Student: A phenylalanine on one strand of the target lies against two binder helices at once. The target is a type II toxin-antitoxin system PemK/MazF family toxin from Eubacteriales, and its partner is a 67-residue minibinder.

Target sequence: MGRKNKNGRSRPHVNKYINQKGRLLHKQRTARTEKSAQKEALRQDIPQQETPQQLVQRFEIWFAELGDHYGSSVQSGSRPVLVISNDVANRFSSTLTVIPLTTVQKKLGLPTHIQIAEADCRMINDHAYLRNSVALAEQVTTIGKNALLNKLGSLTSTAKQREVEQAIAVFFNMGTADTITKKEARTW

Starting binder: PPSPVRAFYLAMFLQFMERRREVLRRRGDDPRDHDRATLAAALRMLRIVGFDPSPEDQVVMLRLLAQ

In silico complex, binder last:
């Protein structure tokens, strides 16, 4: 498009006093242009991905940055999270409440650990599937929407949605009490 | 043009790269000092959702990070 045209953005660089834009920049300009065109060509064949600035809904699964929790068993780093905050909050807040997922299949007897199978989810692409994971309801936390990286899909099984809700209720001692052995609880 | 599968996971990689670099900048880091960690985390994400980029695709991803 010809508008670039007059981009006073191009910078000079070369020698001599010439660093008037465009005069001695022939080779540098050509090299920059070739790199930009190569990068743009790669992106033209790649479909657009949803961004976190769009509506985020309950039970969506996103890859997110949780930060570092040095010296604890709290899930950290970049990993999948399950959105559990309600959609009114999701619409109007800059934050979300989430549960981390892990592929480590440990402590499956804990009532706050919910197994999520591939069939429980609908992924954003027909070729993707979420590896069998465990949602750790006891590690529920708040993150900023700006910590979201990629949307992966949604937990669509209503039975698993209820298990997640029940696990949260158990962890906060709300509603129906569940039986946890003291030994299992202390290994969290 | 790449296959639909390859095009999709490259799009996931590009978004991951740009979003993670934004996170690093907010922390005051130079994102380019973390390119290896960014690639490793992206590969982990792709594998969690069932993709396993070929060695050739990983080279492409490294070149995109270097730009």
């Amino acid at each position: 498009m010809g508008r670039k045209n007059k981009n006073g953005r191009s910078r000079p660089h070369v020698n001599k006093y010439i660093n008037q834009k465009g005069r001695l920049l022939h080779k540098q300009r050509t090299a920059r242009t070739e790199k930009s065109a190569q990068k743009e060509a790669l992106r033209q064949d790649i479909p657009q991905q949803e961004t976190p600035q769009q509506l985020v809904q309950r039970f969506e699964i996103w890859f997110a940055e949780l930060g570092d929790h040095y010296g604890s068993s709290v899930q950290s780093g970049s990993r999948p999270v399950l959105v559990i905050s309600n959609d009114v909050a999701n619409r109007f807040s800059s934050t979300l409440t989430v549960i981390p997922l892990t592929t480590v299949q440990k402590k499956l007897g804990l009532p706050t650990h919910i197994q999520i199978a591939e069939a429980d989810c609908r992924m954003i692409n027909d070729h993707a599937y979420l590896r069998n994971s465990v949602a750790l309801a006891e590690q529920v936390t708040t993150i900023g929407k700006n910590a979201l990286l990629n949307k992966l899909g949604s937990l669509t099984s209503t039975a698993k949605q209820r298990e997640v809700e029940q696990a949260i209720a158990v962890f906060f001692n709300m509603g129906t009490a569940d039986t946890i052995t003291k030994k299992e609880a202390r290994t969290w | 043009p790449p296959s639909p599968v390859r095009a999709f996971y490259l799009a996931m990689f590009l978004q991951f790269m740009e979003r993670r670099r934004e996170v690093l900048r907010r922390r005051g880091d130079d994102p380019r000092d973390h390119d290896r960690a960014t690639l490793a985390a992206a590969l982990r994400m792709l594998r969690i959702v069932g993709f396993d980029p070929s060695p050739e695709d990983q080279v492409v991803m490294l070149r995109l990070l270097a730009q």

Tutor: That is target F63, which meets binder F16 on helix 1 and M45 on helix 2. All the structures and binding outcomes here come from a predictive model, not from measurement.

Student: Binder R19, on helix 1, rests against target P52 and L149 and hydrogen-bonds to the backbone of N146 and L148. What does R19E do?

Tutor: The predicted effect is strongly negative, and the binder cannot be placed reliably. Glutamate is shorter and cannot donate hydrogen bonds to backbone carbonyls, which probably removes an anchor.

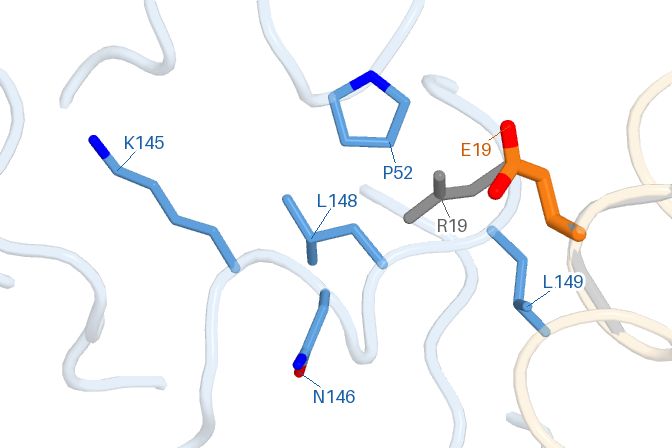
R19E overlaid on the earlier pose near target N146, L148 and L149, with the old side chain gray, the new one orange and target residues blue. These views use one predicted model apiece and draw its polar contacts as dashes; the text goes by what most predictions agree on, which may be fewer bonds.

Student: What about V5M, A7N and R20L on helix 1? V5 touches target H127, A7 has no lasting partner, and R20 makes a salt bridge to target E65 and a hydrogen bond to S78.

Tutor: Together they have a negative predicted effect. M5 keeps target H127 and N7 reaches target D45, but L20 only grazes target E65 and L149. Losing arginine's polar contacts is a likely cause, though not an isolated one.

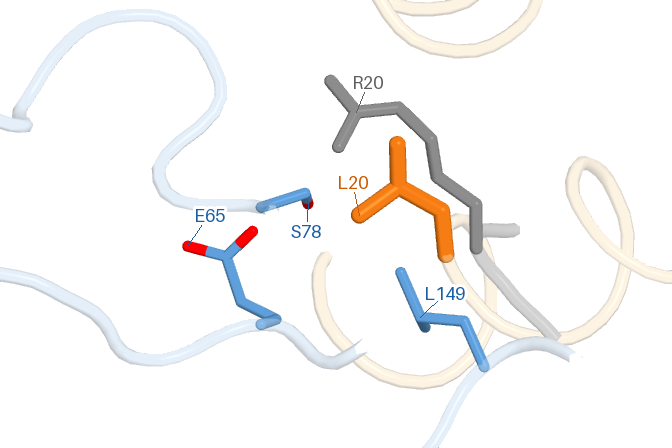
R20L beside target E65, S78 and L149.

Student: And A7R alone, at that unpartnered position?

Tutor: The predicted effect is positive, so this design becomes the incumbent, the best so far and the base for further substitutions. R7 forms a salt bridge with target D45, apparently supplying the reach and charge that alanine lacks.

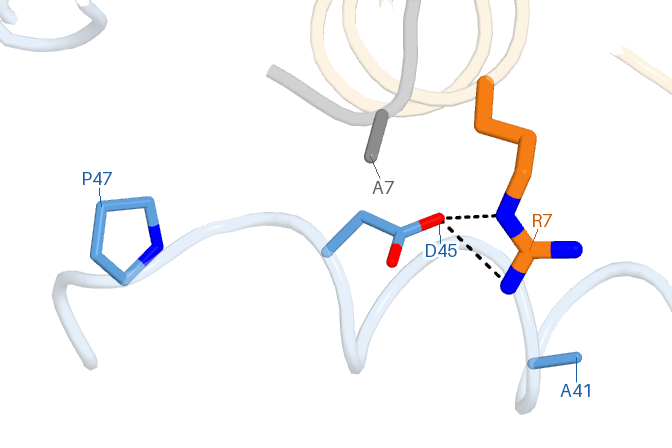
A7R with target A41, D45 and P47.

Student: Binder Q15 hydrogen-bonds to target N150, F16 sits against target F63 and L149, and the terminal Q67 touches target K35 and K39. How do Q15A, F16I and Q67N fare?

Tutor: Their predicted effect is very negative, leaving no dependable pose. Removing a hydrogen-bonding amide and the aromatic ring next to it may undermine the middle of helix 1, but the substitutions cannot be separated.

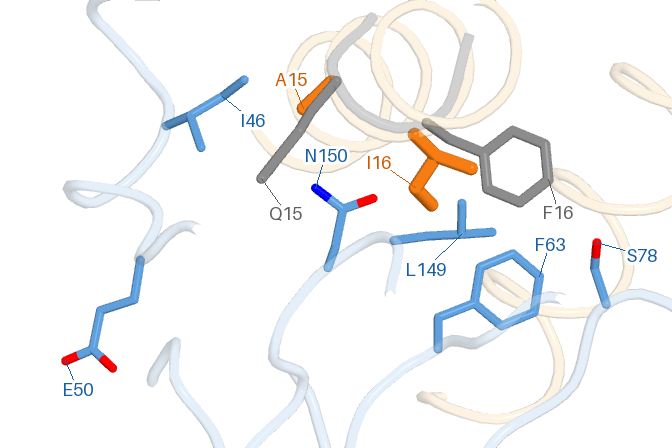
Q15A and F16I near target F63, L149 and N150.

Student: Take L14G, A41G and Q67A. L14 leans on target K39 and R43, A41 on helix 2 brushes target F63 and S78, and Q67 meets those target lysines.

Tutor: The prediction is strongly negative. G14 loses its contacts, G41 skims target F63, and A67 retains only target K35. Glycine removes packing surface and tends to destabilize helices, and either could matter.

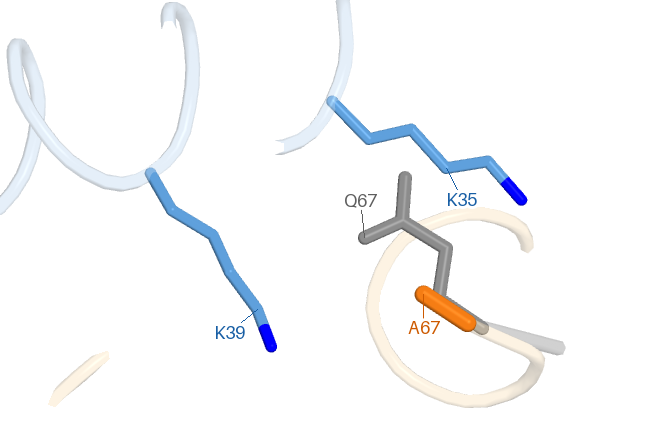
Q67A beside target K35 and K39.

Student: What happens with F8D, M45I and V49A? F8 covers target I124 and N125, and M45 meets target F63, N150 and L152. V49 touches target M123 and L152 and pairs with the backbone of Y129.

Tutor: A large negative effect is predicted, with no trustworthy placement. Introducing a charge while reshaping or shrinking nonpolar side chains probably spoils the fit to this largely hydrophobic surface.

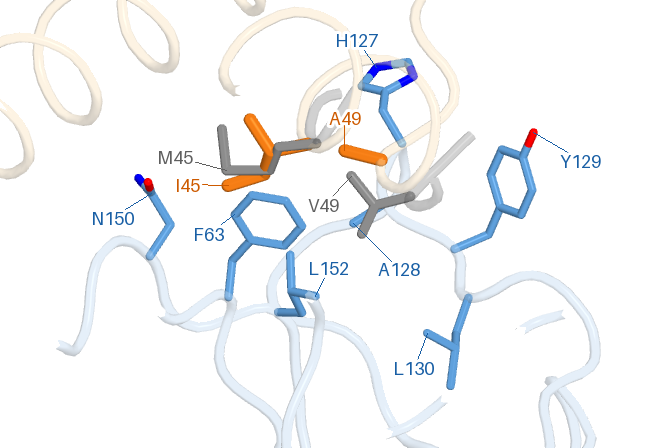
V49A and M45I near target F63, Y129 and L152.

Student: Suppose L14Q alone replaces the leucine lying on target K39 and R43?

Tutor: The predicted effect is neutral, and the incumbent stays. Q14 still rests on target K39, suggesting that a long polar side chain can stand in for leucine here.

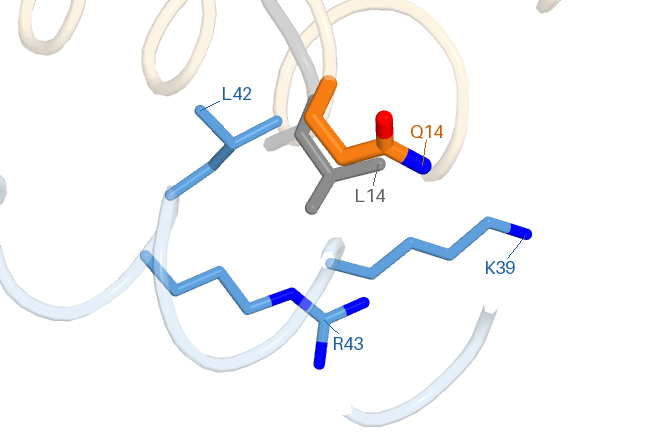
L14Q with target K39, L42 and R43.

Student: Binder F51, in a loop, lies against target H127 and A128. What of F51R?

Tutor: Its predicted effect is sharply negative. R51 finds no stable partner, although binder F8 picks up both target residues. A flexible, charged side chain seems a poor replacement for the ring.

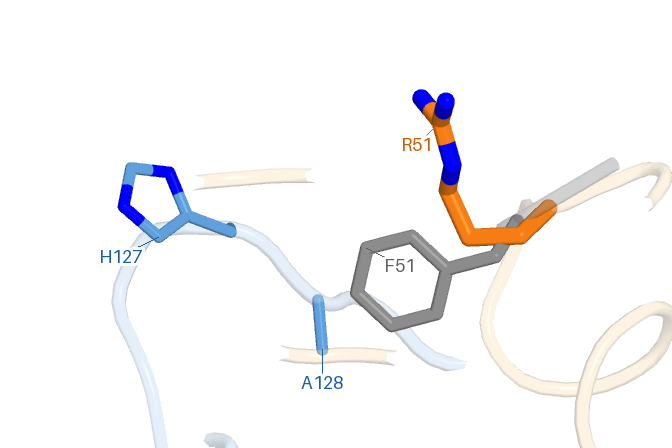
F51R beside target H127 and A128.

Student: How about E18K, R27I and F51I? On helix 1, E18 forms a salt bridge with target R43 and R27 grazes target E65, while F51 has the contacts just described.

Tutor: This design is negative in the prediction. K18 and I27 make no lasting contact, and I51 only brushes target H127. Both the charge reversal and the missing ring are plausible causes.

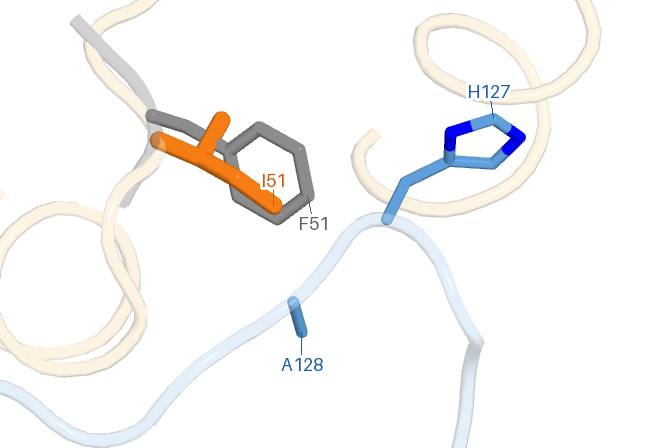
F51I beside target H127 and A128.

Student: Consider V5A, M12W and E18Q. V5 touches target H127, the backbone of M12 hydrogen-bonds to target N150, and E18 pairs with target R43.

Tutor: The predicted effect is heavily negative. A5 keeps its contact, W12 lies against target N150 without the hydrogen bond, and Q18 hardly reaches target R43. Tryptophan's bulk or the lost salt bridge may be responsible.

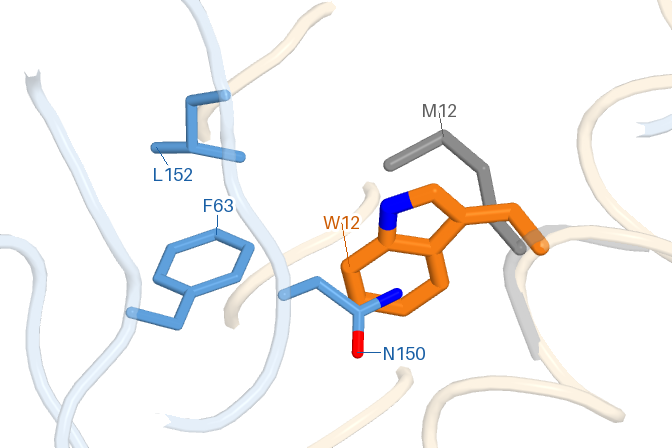
M12W near target F63, N150 and L152.

Student: Binder A11, on helix 1, sits against target L42 and I46. What does A11L bring?

Tutor: A negative predicted effect, even though L11 keeps both and adds target R43. The contacts do not explain this; perhaps the space suits a small residue.

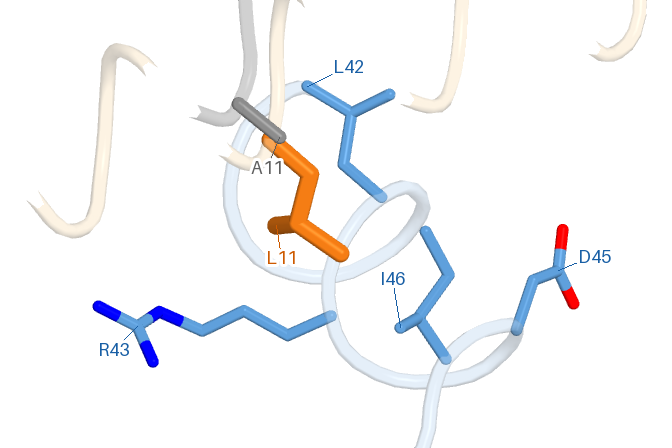
A11L among target L42, R43 and I46.

Student: And Q67A by itself, where glutamine touches target K35 and K39?

Tutor: The prediction is essentially unchanged, so the substitution is not kept. A67 holds only target K35. This points to the glycines as the likely problem in the earlier design containing Q67A.

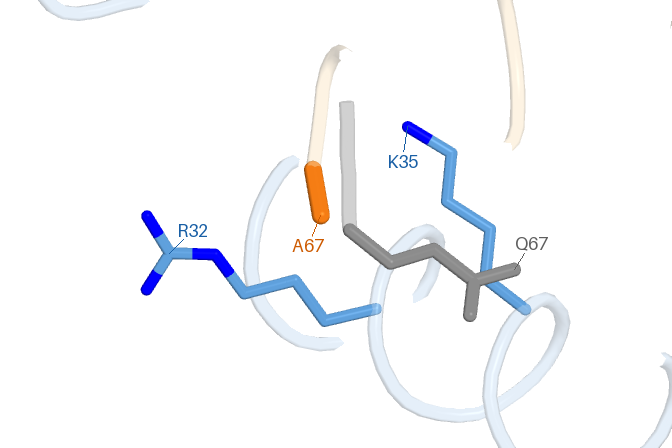
Q67A near target R32 and K35, with the old binder overlaid on the new pose.

Student: What if V5M, L14Q and R27K come together? V5 meets target H127, L14 meets target K39 and R43, and R27 skims target E65.

Tutor: Their predicted effect is strongly negative. The binder shifts, and its E18 loses the salt bridge to target R43. M5 keeps its partner, Q14 merely grazes target K39 and L42, and K27 has no lasting contact. Since L14Q alone is neutral, the other substitutions or the combination presumably account for it.

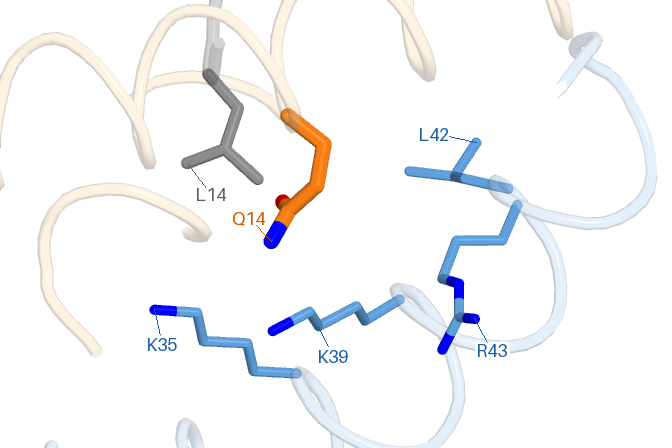
L14Q with target K35, K39, L42 and R43.

Student: Now F8N, R19F and V23N, all on helix 1. In the incumbent, F8 covers target I124 and N125, R19 rests on target L149, and V23 lightly touches target E65, N146 and L149.

Tutor: The predicted effect is very negative, and no reliable pose emerges. That agrees with the earlier replacements of binder F8 and R19, without showing which loss matters more.

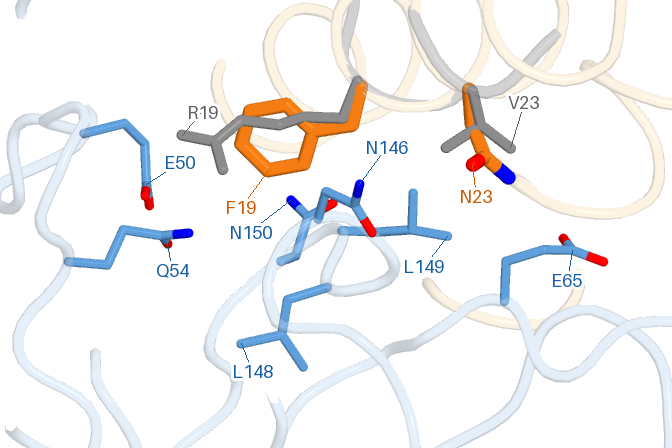
R19F and V23N overlaid on the earlier pose near target E65, N146 and L149.

Student: What about V5A, Y9F and I48F? V5 touches target H127 and Y9 has no regular partner. I48, on helix 2, meets target P80 and shares a backbone hydrogen bond with R131.

Tutor: Here the predicted effect is positive, and all three join R7 in the incumbent. F48 keeps the old contacts and adds target F63, L101, T103, L130, S133 and L152. A5 stays on target H127, and F9 takes over target H127 and A128 from binder F51. The ring at 48 seems to fill a mostly nonpolar pocket, but the credit may be shared.

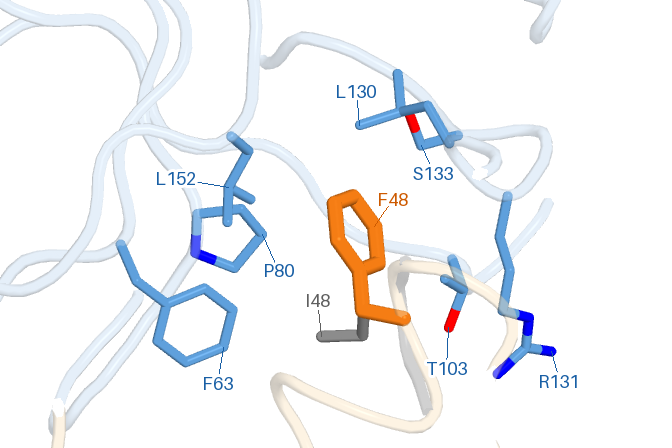
I48F among target F63, P80, T103, L130 and L152.

Student: Take A5L, F8W and R27E. A5 touches target H127, F8 lies on target I124, N125 and H127, and R27 now hydrogen-bonds to the backbone of target E65.

Tutor: Against the new incumbent, the predicted effect is negative. L5 keeps its partner, W8 trades target H127 for A128, and binder F9 and E27 are left without steady contacts. The larger residues may crowd out F9, and target E65 may repel the new glutamate.

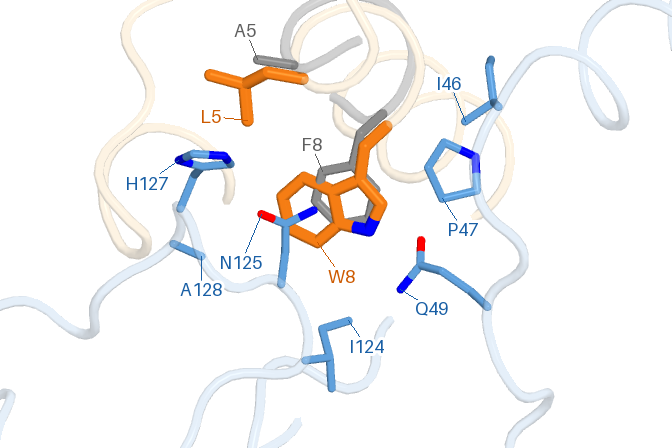
F8W and A5L near target I124, N125, H127 and A128.

Student: And L10Q, V49I and D57E? L10 grazes target L42, V49 touches target L152 and pairs with the backbone of Y129, and D57 on helix 3 has no steady partner.

Tutor: A positive effect is predicted, and all three are kept. Q10 settles against target L42, I49 adds target M123 and A128, and E57 remains unpartnered. Isoleucine's extra carbon may improve the fit, though no design tests it alone.

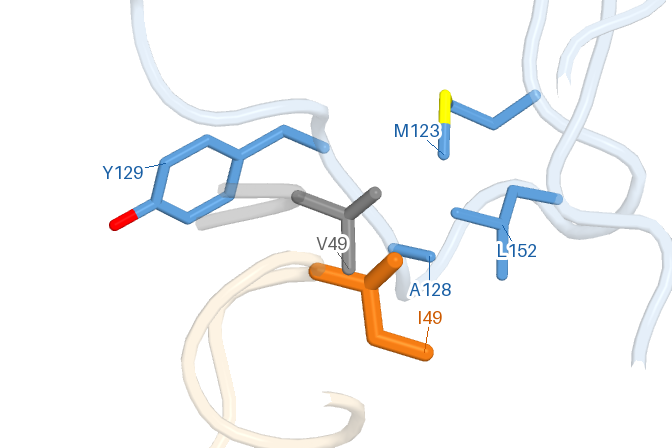
V49I with target M123, A128, Y129 and L152.

Student: Which design is best overall?

Tutor: That one, carrying V5A, A7R, Y9F, L10Q, I48F, V49I and D57E. Relative to the start, the predicted effect is strongly positive.

Final binder: PPSPARRFFQAMFLQFMERRREVLRRRGDDPRDHDRATLAAALRMLRFIGFDPSPEEQVVMLRLLAQ

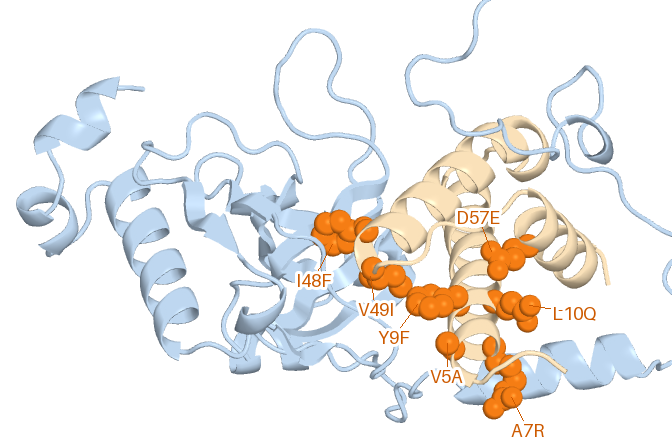
The final complex, with the target pale blue, the binder pale orange and side chains that differ from the start as orange spheres.

Student: So what does this target want from a binder?

Tutor: The predictions favor a nonpolar core, with binder F16, M45, F48 and I49 over the surface around target F63 and L152, and binder F8 and F9 on the target loop from I124 to A128. Around it they favor polar anchors: binder R7, E18 and R20 opposite target D45, R43 and E65, respectively, Q15 at target N150, and R19 at the backbone of target L149. Of these, only positions 7 and 19 are tested singly.

They also favor a small residue at binder position 11, while tolerating glutamine at 14 or alanine at 67. They argue against glycine in the helices, reversing the anchors' charges, and putting polar or charged side chains where aromatic rings meet the target.